# Mutational analysis of a minibinder against elongation factor P

The target is elongation factor P from Pseudomonadota.

Target sequence: MKEKAVDLRPGWIIQYEGRQFAVLSTRTVKSGTGGGAFIQTEMRNIQTGSKAQTAFRSTDTIERLSTEELECTFLYKEGEDYVFMNMEDYSQITVSAETIGDDVAFLSDGINVRLKLVDGSVLAVEFPTTVICTVVETDPQIKGATATAMDKPAILDNGIRVVVPSFVNVGEKIVIKTATREYSERYKEGK

Starting binder sequence: RSFLERFRELFSLFPEQLAEAFQRQFEEFERNGGKDFEELVRKLVKIFRIMFEIFLERLLREQ

A model of the two together, with the target as the first chain:
């Protein structure tokens, strides 16, 4: 969909220089000579997360992409692809490993995700805010150590490496924030 | 509206989508030389369980 830069709004997804960006903010700056307005735009690359800033002339043509979000669940892996089921109509949607990236480690049977489609193609997979993982490797808690207790590396049952407090042991379930891959807390069953 | 009408509506696509998922698994099994039949069965059971649980959750939630 072709739009004018003067109409840019936060929340739009646009095609720019071969990449897809989410518009974060815009500010109109008028030329003092009556030469038209510029739209200063802060935007984020959807795939890399990198912020970018650019200025468009108000009359510049902007390609706005249509977006859709689908509530889905993960079914199975097929080659280098991952197959999800739309929870509304049971249709199957194939997403490449490249699209999911390192977040494939969070996939488990039946996990609910939100697929973000741009012009009918899946561009991103949104995982739940937190997931529960089991620690499979970490250093044992050291008794009588120095005055500073230090966080330590751990490996989880999905292969993810995280930093955990010194009191976390092998076999414990922990809550991981999916967006940051950070330890949140120990998992408490029933709470 | 009625439970039976909702079941028919929700179930209309379920058999076809299940069959498609199973067919893809059989095709992959044959592509891999027909090895590890036990793993194929485990995958089929897993897929059915996931799909059926979602179907039931939808059927029961909208009462």
């Amino acid at each position: 969909m072709k739009e004018k830069a003067v109409d840019l709004r936060p929340g739009w997804i646009i095609q720019y220089e071969g990449r897809q960006f989410a518009v974060l903010s815009t500010r109109t700056v008028k030329s003092g000579t009556g030469g038209g307005a510029f739209i200063q735009t802060e935007m984020r690359n959807i795939q890399t997360g990198s912020k970018a800033q650019t200025a468009f002339r108000s009359t510049d043509t902007i390609e706005r992409l249509s977006t859709e979000e689908l509530e889905c669940t993960f079914l199975y892996k097929e080659g280098e692809d991952y197959v999800f089921m739309n929870m509304e109509d049971y249709s199957q949607i194939t997403v490449s490993a490249e699209t999911i990236g390192d977040d494939v480690a969070f996939l488990s049977d039946g996990i609910n995700v939100r697929l973000k489609l741009v012009d009918g193609s899946v561009l991103a997979v949104e995982f739940p805010t937190t997931v529960i993982c089991t620690v499979v490797e970490t250093d044992p808690q050291i008794k009588g150590a120095t005055a500073t207790a230090m966080d330590k590396p751990a490996i989880l049952d999905n292969g993810i490496r995280v930093v955990v407090p010194s009191f976390v042991n092998v076999g414990e379930k922990i809550v991981i924030k999916t967006a940051t891959r950070e330890y949140s807390e120990r998992y408490k069953e029933g709470k | 509206r009625s439970f039976l009408e909702r079941f028919r509506e929700l179930f209309s696509l379920f058999p076809e989508q299940l069959a498609e998922a199973f067919q893809r698994q059989f095709e992959e099994f044959e592509r891999n030389g027909g090895k590890d039949f036990e793993e194929l069965v485990r995958k089929l059971v897993k897929i059915f369980r996931i799909m059926f649980e979602i179907f039931l959750e939808r059927l029961l939630r909208e009462q």

All structures and effects described here are predicted, and none rests on a binding measurement.

## Q17M and Q25W

In binder helix 1, Q17 lies against target Y90 and S91 and makes a backbone hydrogen bond to Q92, while Q25 contacts target Y76. Together, the mutations weaken predicted affinity, and the starting design remains the parent sequence. The candidate cannot be placed reliably on the target, so neither mutation can be singled out.

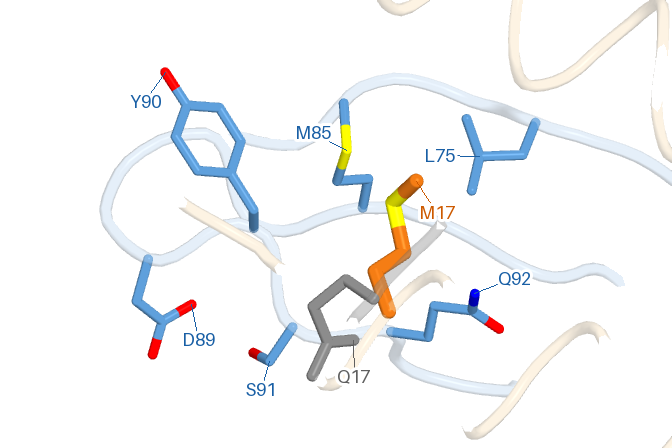
Q17M near target Y90, S91 and Q92, with the old side chain gray, the new one orange and target residues blue. In every panel, a dashed line is a polar contact in that particular model; only those that persist from model to model count as bonds in the text.

## L13F and M51Q

Binder L13 (helix 1) rests on target D89, and M51 (helix 2) on target L75 and M85. The computed verdict is strongly unfavorable. No dependable binding mode emerges. A polar amide may suit the hydrophobic L75/M85 surface poorly, although L13F could also contribute.

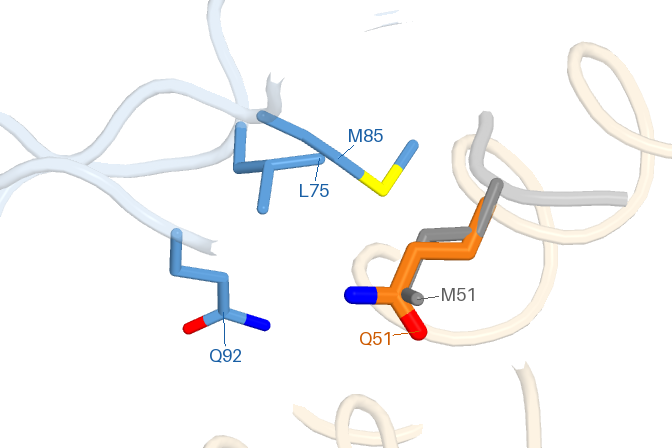
M51Q with target L75, M85 and Q92.

## L10F and Q25F

In helix 1, binder L10 grazes target Y90, and Q25 lies against target Y76. This candidate is predicted to bind much more weakly than the parent sequence. Its placement is uncertain, leaving the loss unexplained, although both candidates with an aromatic residue at position 25 have now fared poorly.

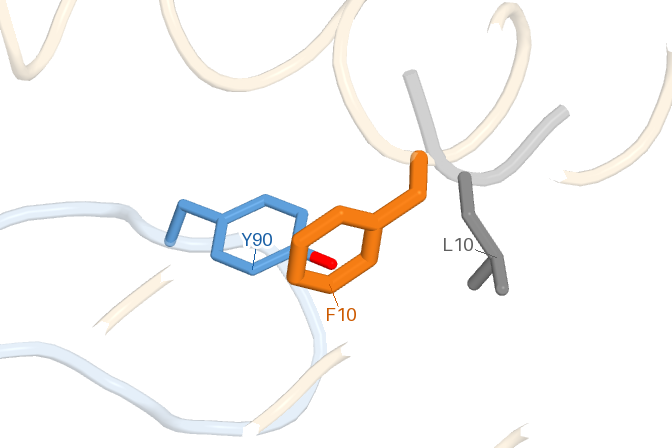
L10F near target Y90, with the candidate overlaid on the parent's pose.

## L10Q, I47T and I50L

Binder L10 lies at the edge of target Y90. In helix 2, I47 contacts target Y76, and I50 covers target L75, D109 and G110. The mutations leave predicted affinity essentially unchanged and are not retained. Q10 still grazes Y90, T47 only brushes Y76, and L50 loses G110. Binder E28 also approaches the like-charged target E78. These positions appear to tolerate modest changes.

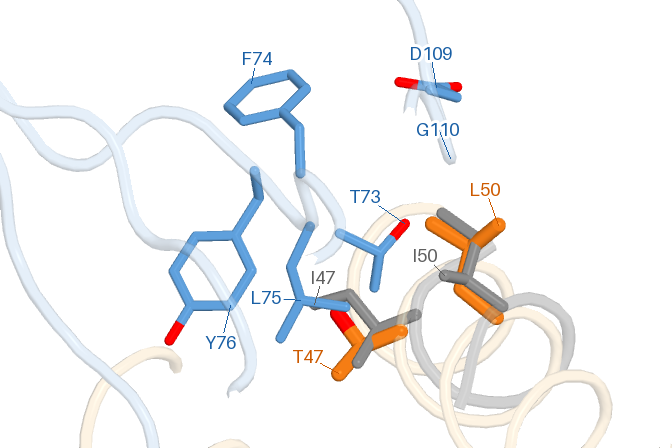
I50L and I47T with target L75, Y76, D109 and G110.

## F14M, Q17N and M51F

Binder F14 (helix 1) and Q17 both contact target Y90, with Q17 also reaching S91 and Q92. M51 sits on target L75 and M85. The modelled effect on binding is favorable, and this candidate becomes the parent sequence.

M14 keeps the Y90 contact. N17 gives up S91 but hydrogen-bonds to the backbone of target D89, retaining its Y90 and Q92 interactions. F51 spans L75, M85 and Y90, and binder L13 now reaches Y90 as well. Fuller enclosure of this tyrosine and the added hydrogen bond plausibly explain the gain, but individual contributions are unresolved.

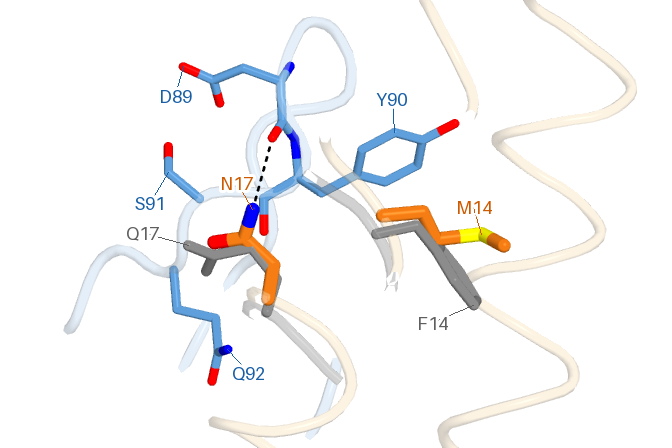
Q17N and F14M with target D89, Y90, S91 and Q92.

## K46R, F51L and E57G

In helix 2, binder K46 forms a salt bridge with target D109, F51 covers target L75, M85 and Y90, and E57 skims target M87. The candidate is expected to be a far weaker binder than its parent. It has no well-defined pose. Leucine may underfill the space occupied by the phenyl ring, and glycine may destabilize the helix.

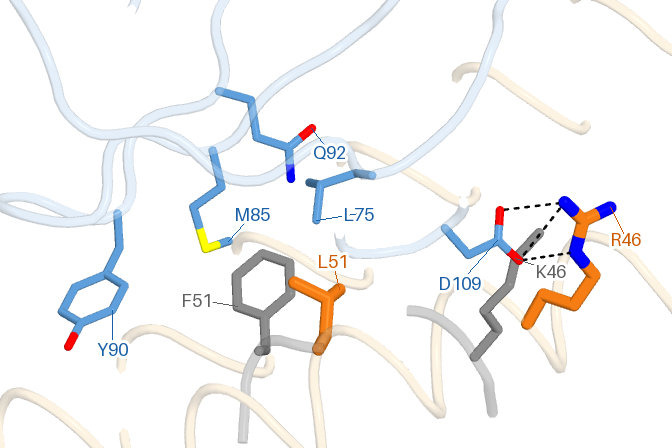
F51L and K46R with target L75, M85, Y90 and D109.

## A21L, I54W and F55L

Binder A21 (helix 1) lightly touches target Y76 and Q92. In helix 2, I54 contacts target T73, M85 and M87, and F55 contacts Y90. These mutations sharply reduce predicted affinity. No trustworthy complex is obtained. Crowding at position 21 or 54 and the loss of an aromatic partner for Y90 are all possible causes.

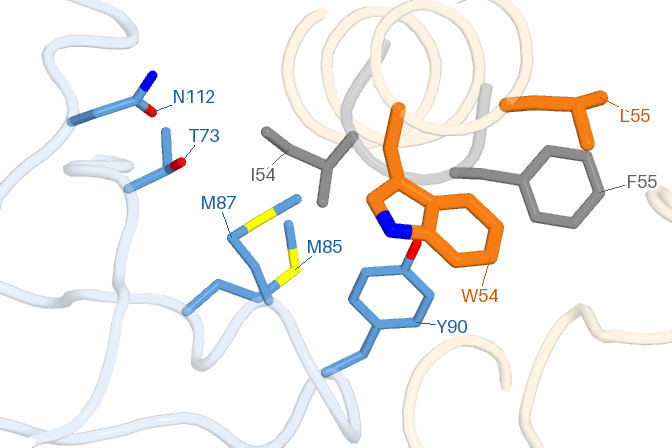
I54W and F55L with target T73, M85, M87 and Y90.

## R58N

Binder R58, late in helix 2, hydrogen-bonds to the backbone of target M87 and E88, and lies along E88 in a salt bridge. The computed verdict is neutral, and the parent sequence is kept. N58 retains only the bond to the M87 backbone. The salt bridge therefore seems dispensable, perhaps because solvent competes for the charges.

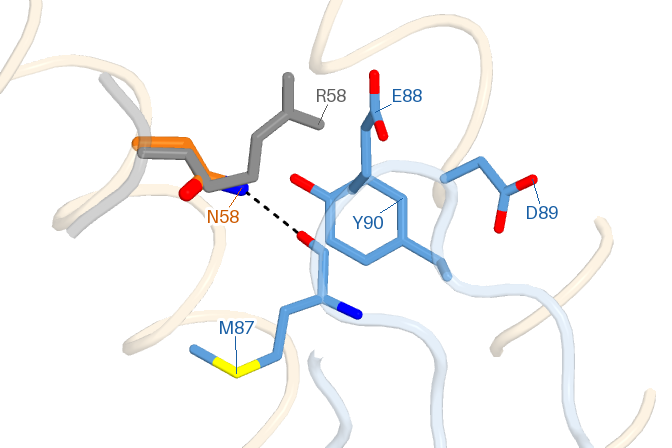
R58N with target M87, E88, D89 and Y90.

## F51L and F55L

Binder F51 and F55 both meet target Y90, and F51 also covers L75 and M85. Relative to the parent sequence, the double mutant is predicted to bind far more weakly. Its position on the target is unresolved. Leucine preserves hydrophobicity, so ring size or shape probably matters at one or both sites.

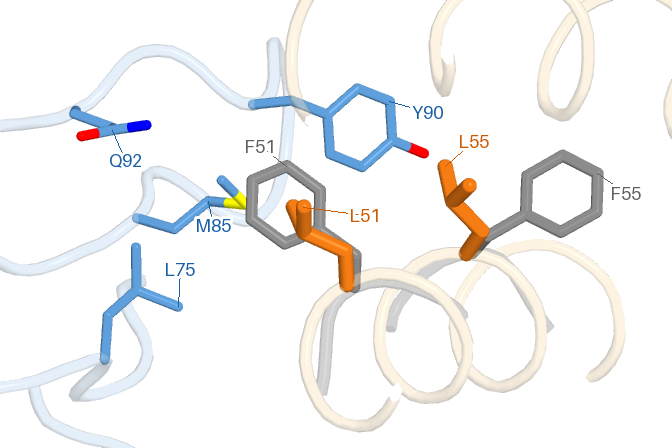
F51L and F55L with target L75, M85 and Y90.

## K46R

Binder K46 lies against target D109 and pairs with its charge. Arginine leaves predicted affinity about where it was and is not adopted. R46 keeps the salt bridge without the close packing, suggesting that either cation serves. The earlier loss with K46R, F51L and E57G thus more likely stems from the latter two mutations.

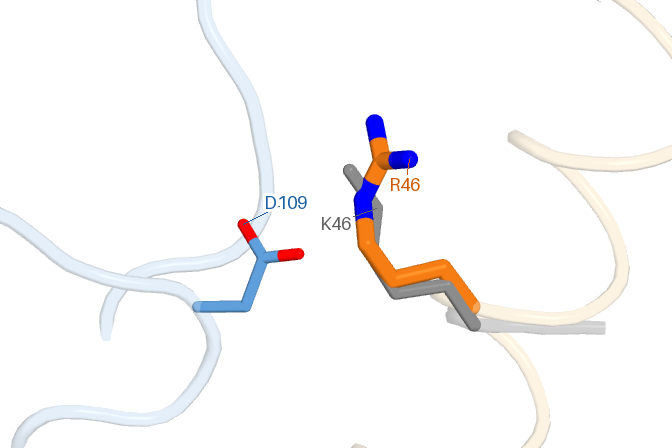
K46R with target D109.

## I54V

Binder I54 sits against target T73, M85 and M87. The modelled effect of valine is favorable, and the candidate becomes the parent sequence. V54 preserves these contacts and adds target Y90. Removing a single carbon may let helix 2 settle closer, which would also fit the poor result of the candidate carrying tryptophan here.

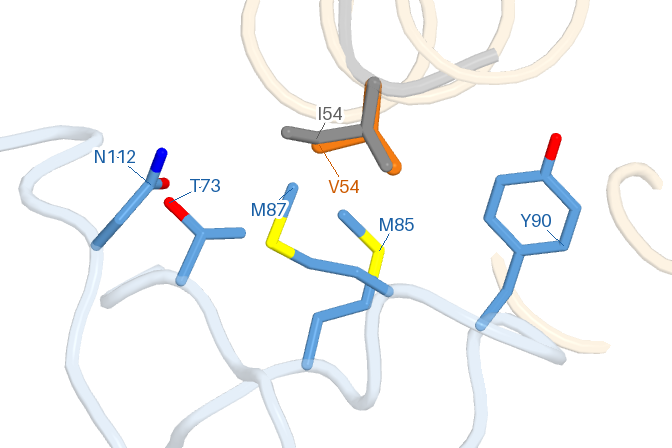
I54V with target T73, M85, M87 and Y90.

## Q25Y and I50Y

Binder Q25 contacts target Y76, and I50 lies over target L75, D109 and G110. This candidate is expected to bind much more weakly than its parent.

Y25 hydrogen-bonds to target Y76 and Q92. Y50 contacts T73, L75 and G110 and bonds to the G110 backbone. However, the binder shifts: its L13 and N17 lose their packing against target Y90, N17 loses its bond to Q92, and its E28 nears target E78. The larger rings appear to gain local contacts at the expense of the overall fit.

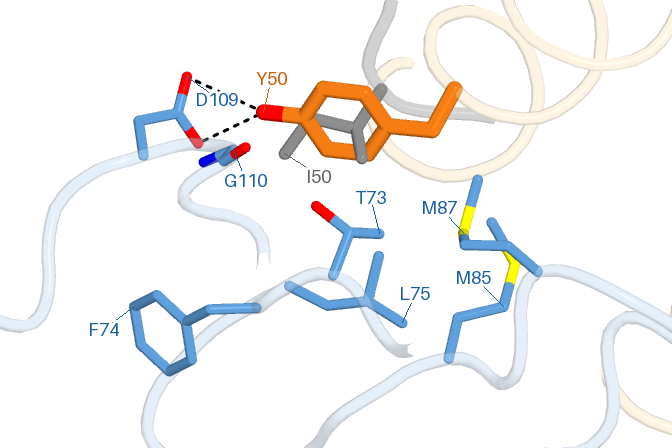
I50Y with target T73, L75, D109 and G110.

## N17W, R24I and R58K

Binder N17 engages target D89, Y90 and Q92. R24 (helix 1) forms a salt bridge with target E78 and a hydrogen bond with T94, while R58 binds target M87 and E88. The mutations greatly weaken predicted affinity. The binding geometry is indeterminate. Because position 58 tolerated asparagine, the likelier causes are bulk at 17 or the removal of polar interactions at 17 and 24.

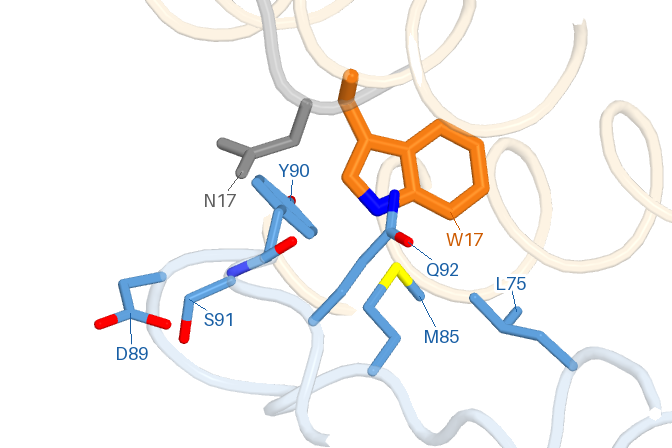
N17W with target D89, Y90, S91 and Q92.

## L10H and R58N

In the current parent, binder L10 makes a backbone hydrogen bond to target Y90, and R58 engages target M87 and E88. The computed verdict is favorable, and both mutations are carried forward.

H10 stacks against or otherwise contacts Y90 and hydrogen-bonds to it. N58 bonds to Y90 and the M87 backbone, and binder I50 gains target T73. Both helices thus offer the tyrosine a polar side chain. The earlier neutral R58N result hints at a role for H10, but that candidate lacked V54 and the N58–Y90 bond, so the mutations may cooperate.

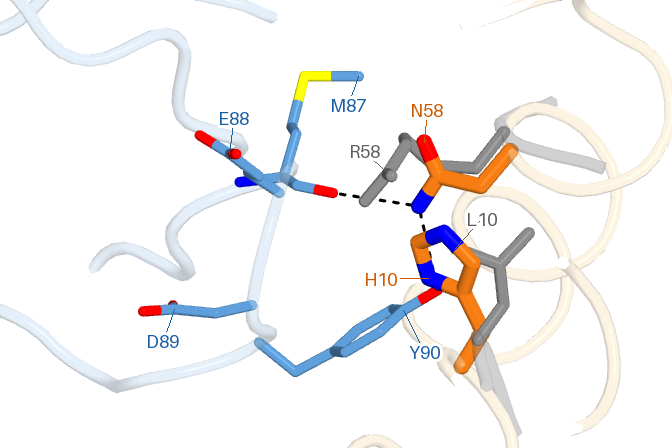
R58N and L10H with target M87, E88, D89 and Y90.

## H10L, N17Q and N58L

Binder H10 and N58 hydrogen-bond to target Y90, while N17 and N58 bond to the backbone of target D89 and M87, respectively. The candidate is predicted to be a far weaker binder, and the parent sequence stands.

L10 has only a backbone bond to Y90, and L58 merely brushes M87 and Y90. Q17 gains target S91 and a side-chain bond to Q92 but loses the D89 bond. Binder V54 exchanges Y90 for T73. Dismantling the polar network around Y90 probably accounts for the loss.

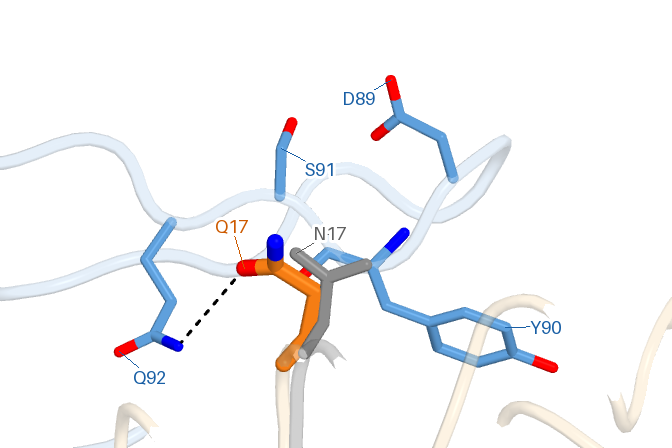
N17Q with target D89, Y90, S91 and Q92.

## Final design and target preferences

The best design carries L10H, F14M, Q17N, M51F, I54V and R58N. Its interface is modelled with confidence, and its predicted binding is far better than that of the starting design.

Final binder sequence: RSFLERFREHFSLMPENLAEAFQRQFEEFERNGGKDFEELVRKLVKIFRIFFEVFLENLLREQ

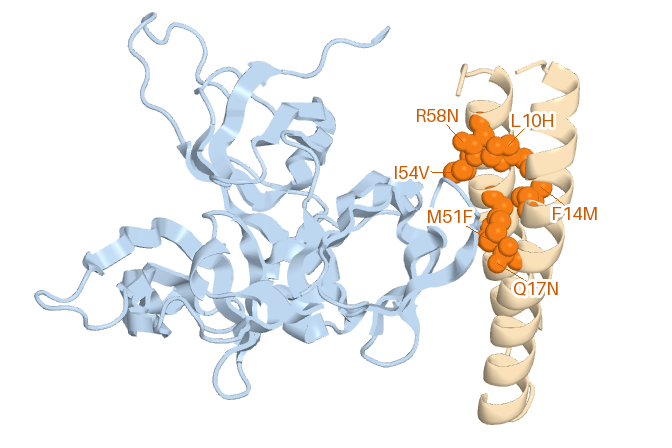
The final complex, with the target pale blue, the binder pale orange and the side chains that differ from the start as orange spheres.

The predictions favor a binder that surrounds target Y90 and covers the adjoining hydrophobic surface of L75, M85 and M87. Binder L13, M14, F51, V54 and F55 supply this packing, with aromatic rings apparently preferred at 51 and 55 and a compact branched residue at 54. Polar side chains complete the site: H10 and N58 bond to Y90, and N17 and N58 to the target backbone at D89 and M87.

At the margins, the favored design keeps binder R24 against target E78, Y76 and T94, and a cation at 46 opposite target D109. Binder positions 47 and 50 accept modest changes, and a salt bridge to target E88 appears optional.

The predictions disfavor candidates with large aromatic residues at binder positions 17, 25, 50 or 54, glutamine or leucine at 51, or leucine in place of the polar pair at 10 and 58. These mutations were all tested in combinations, so each individual warning is an inference.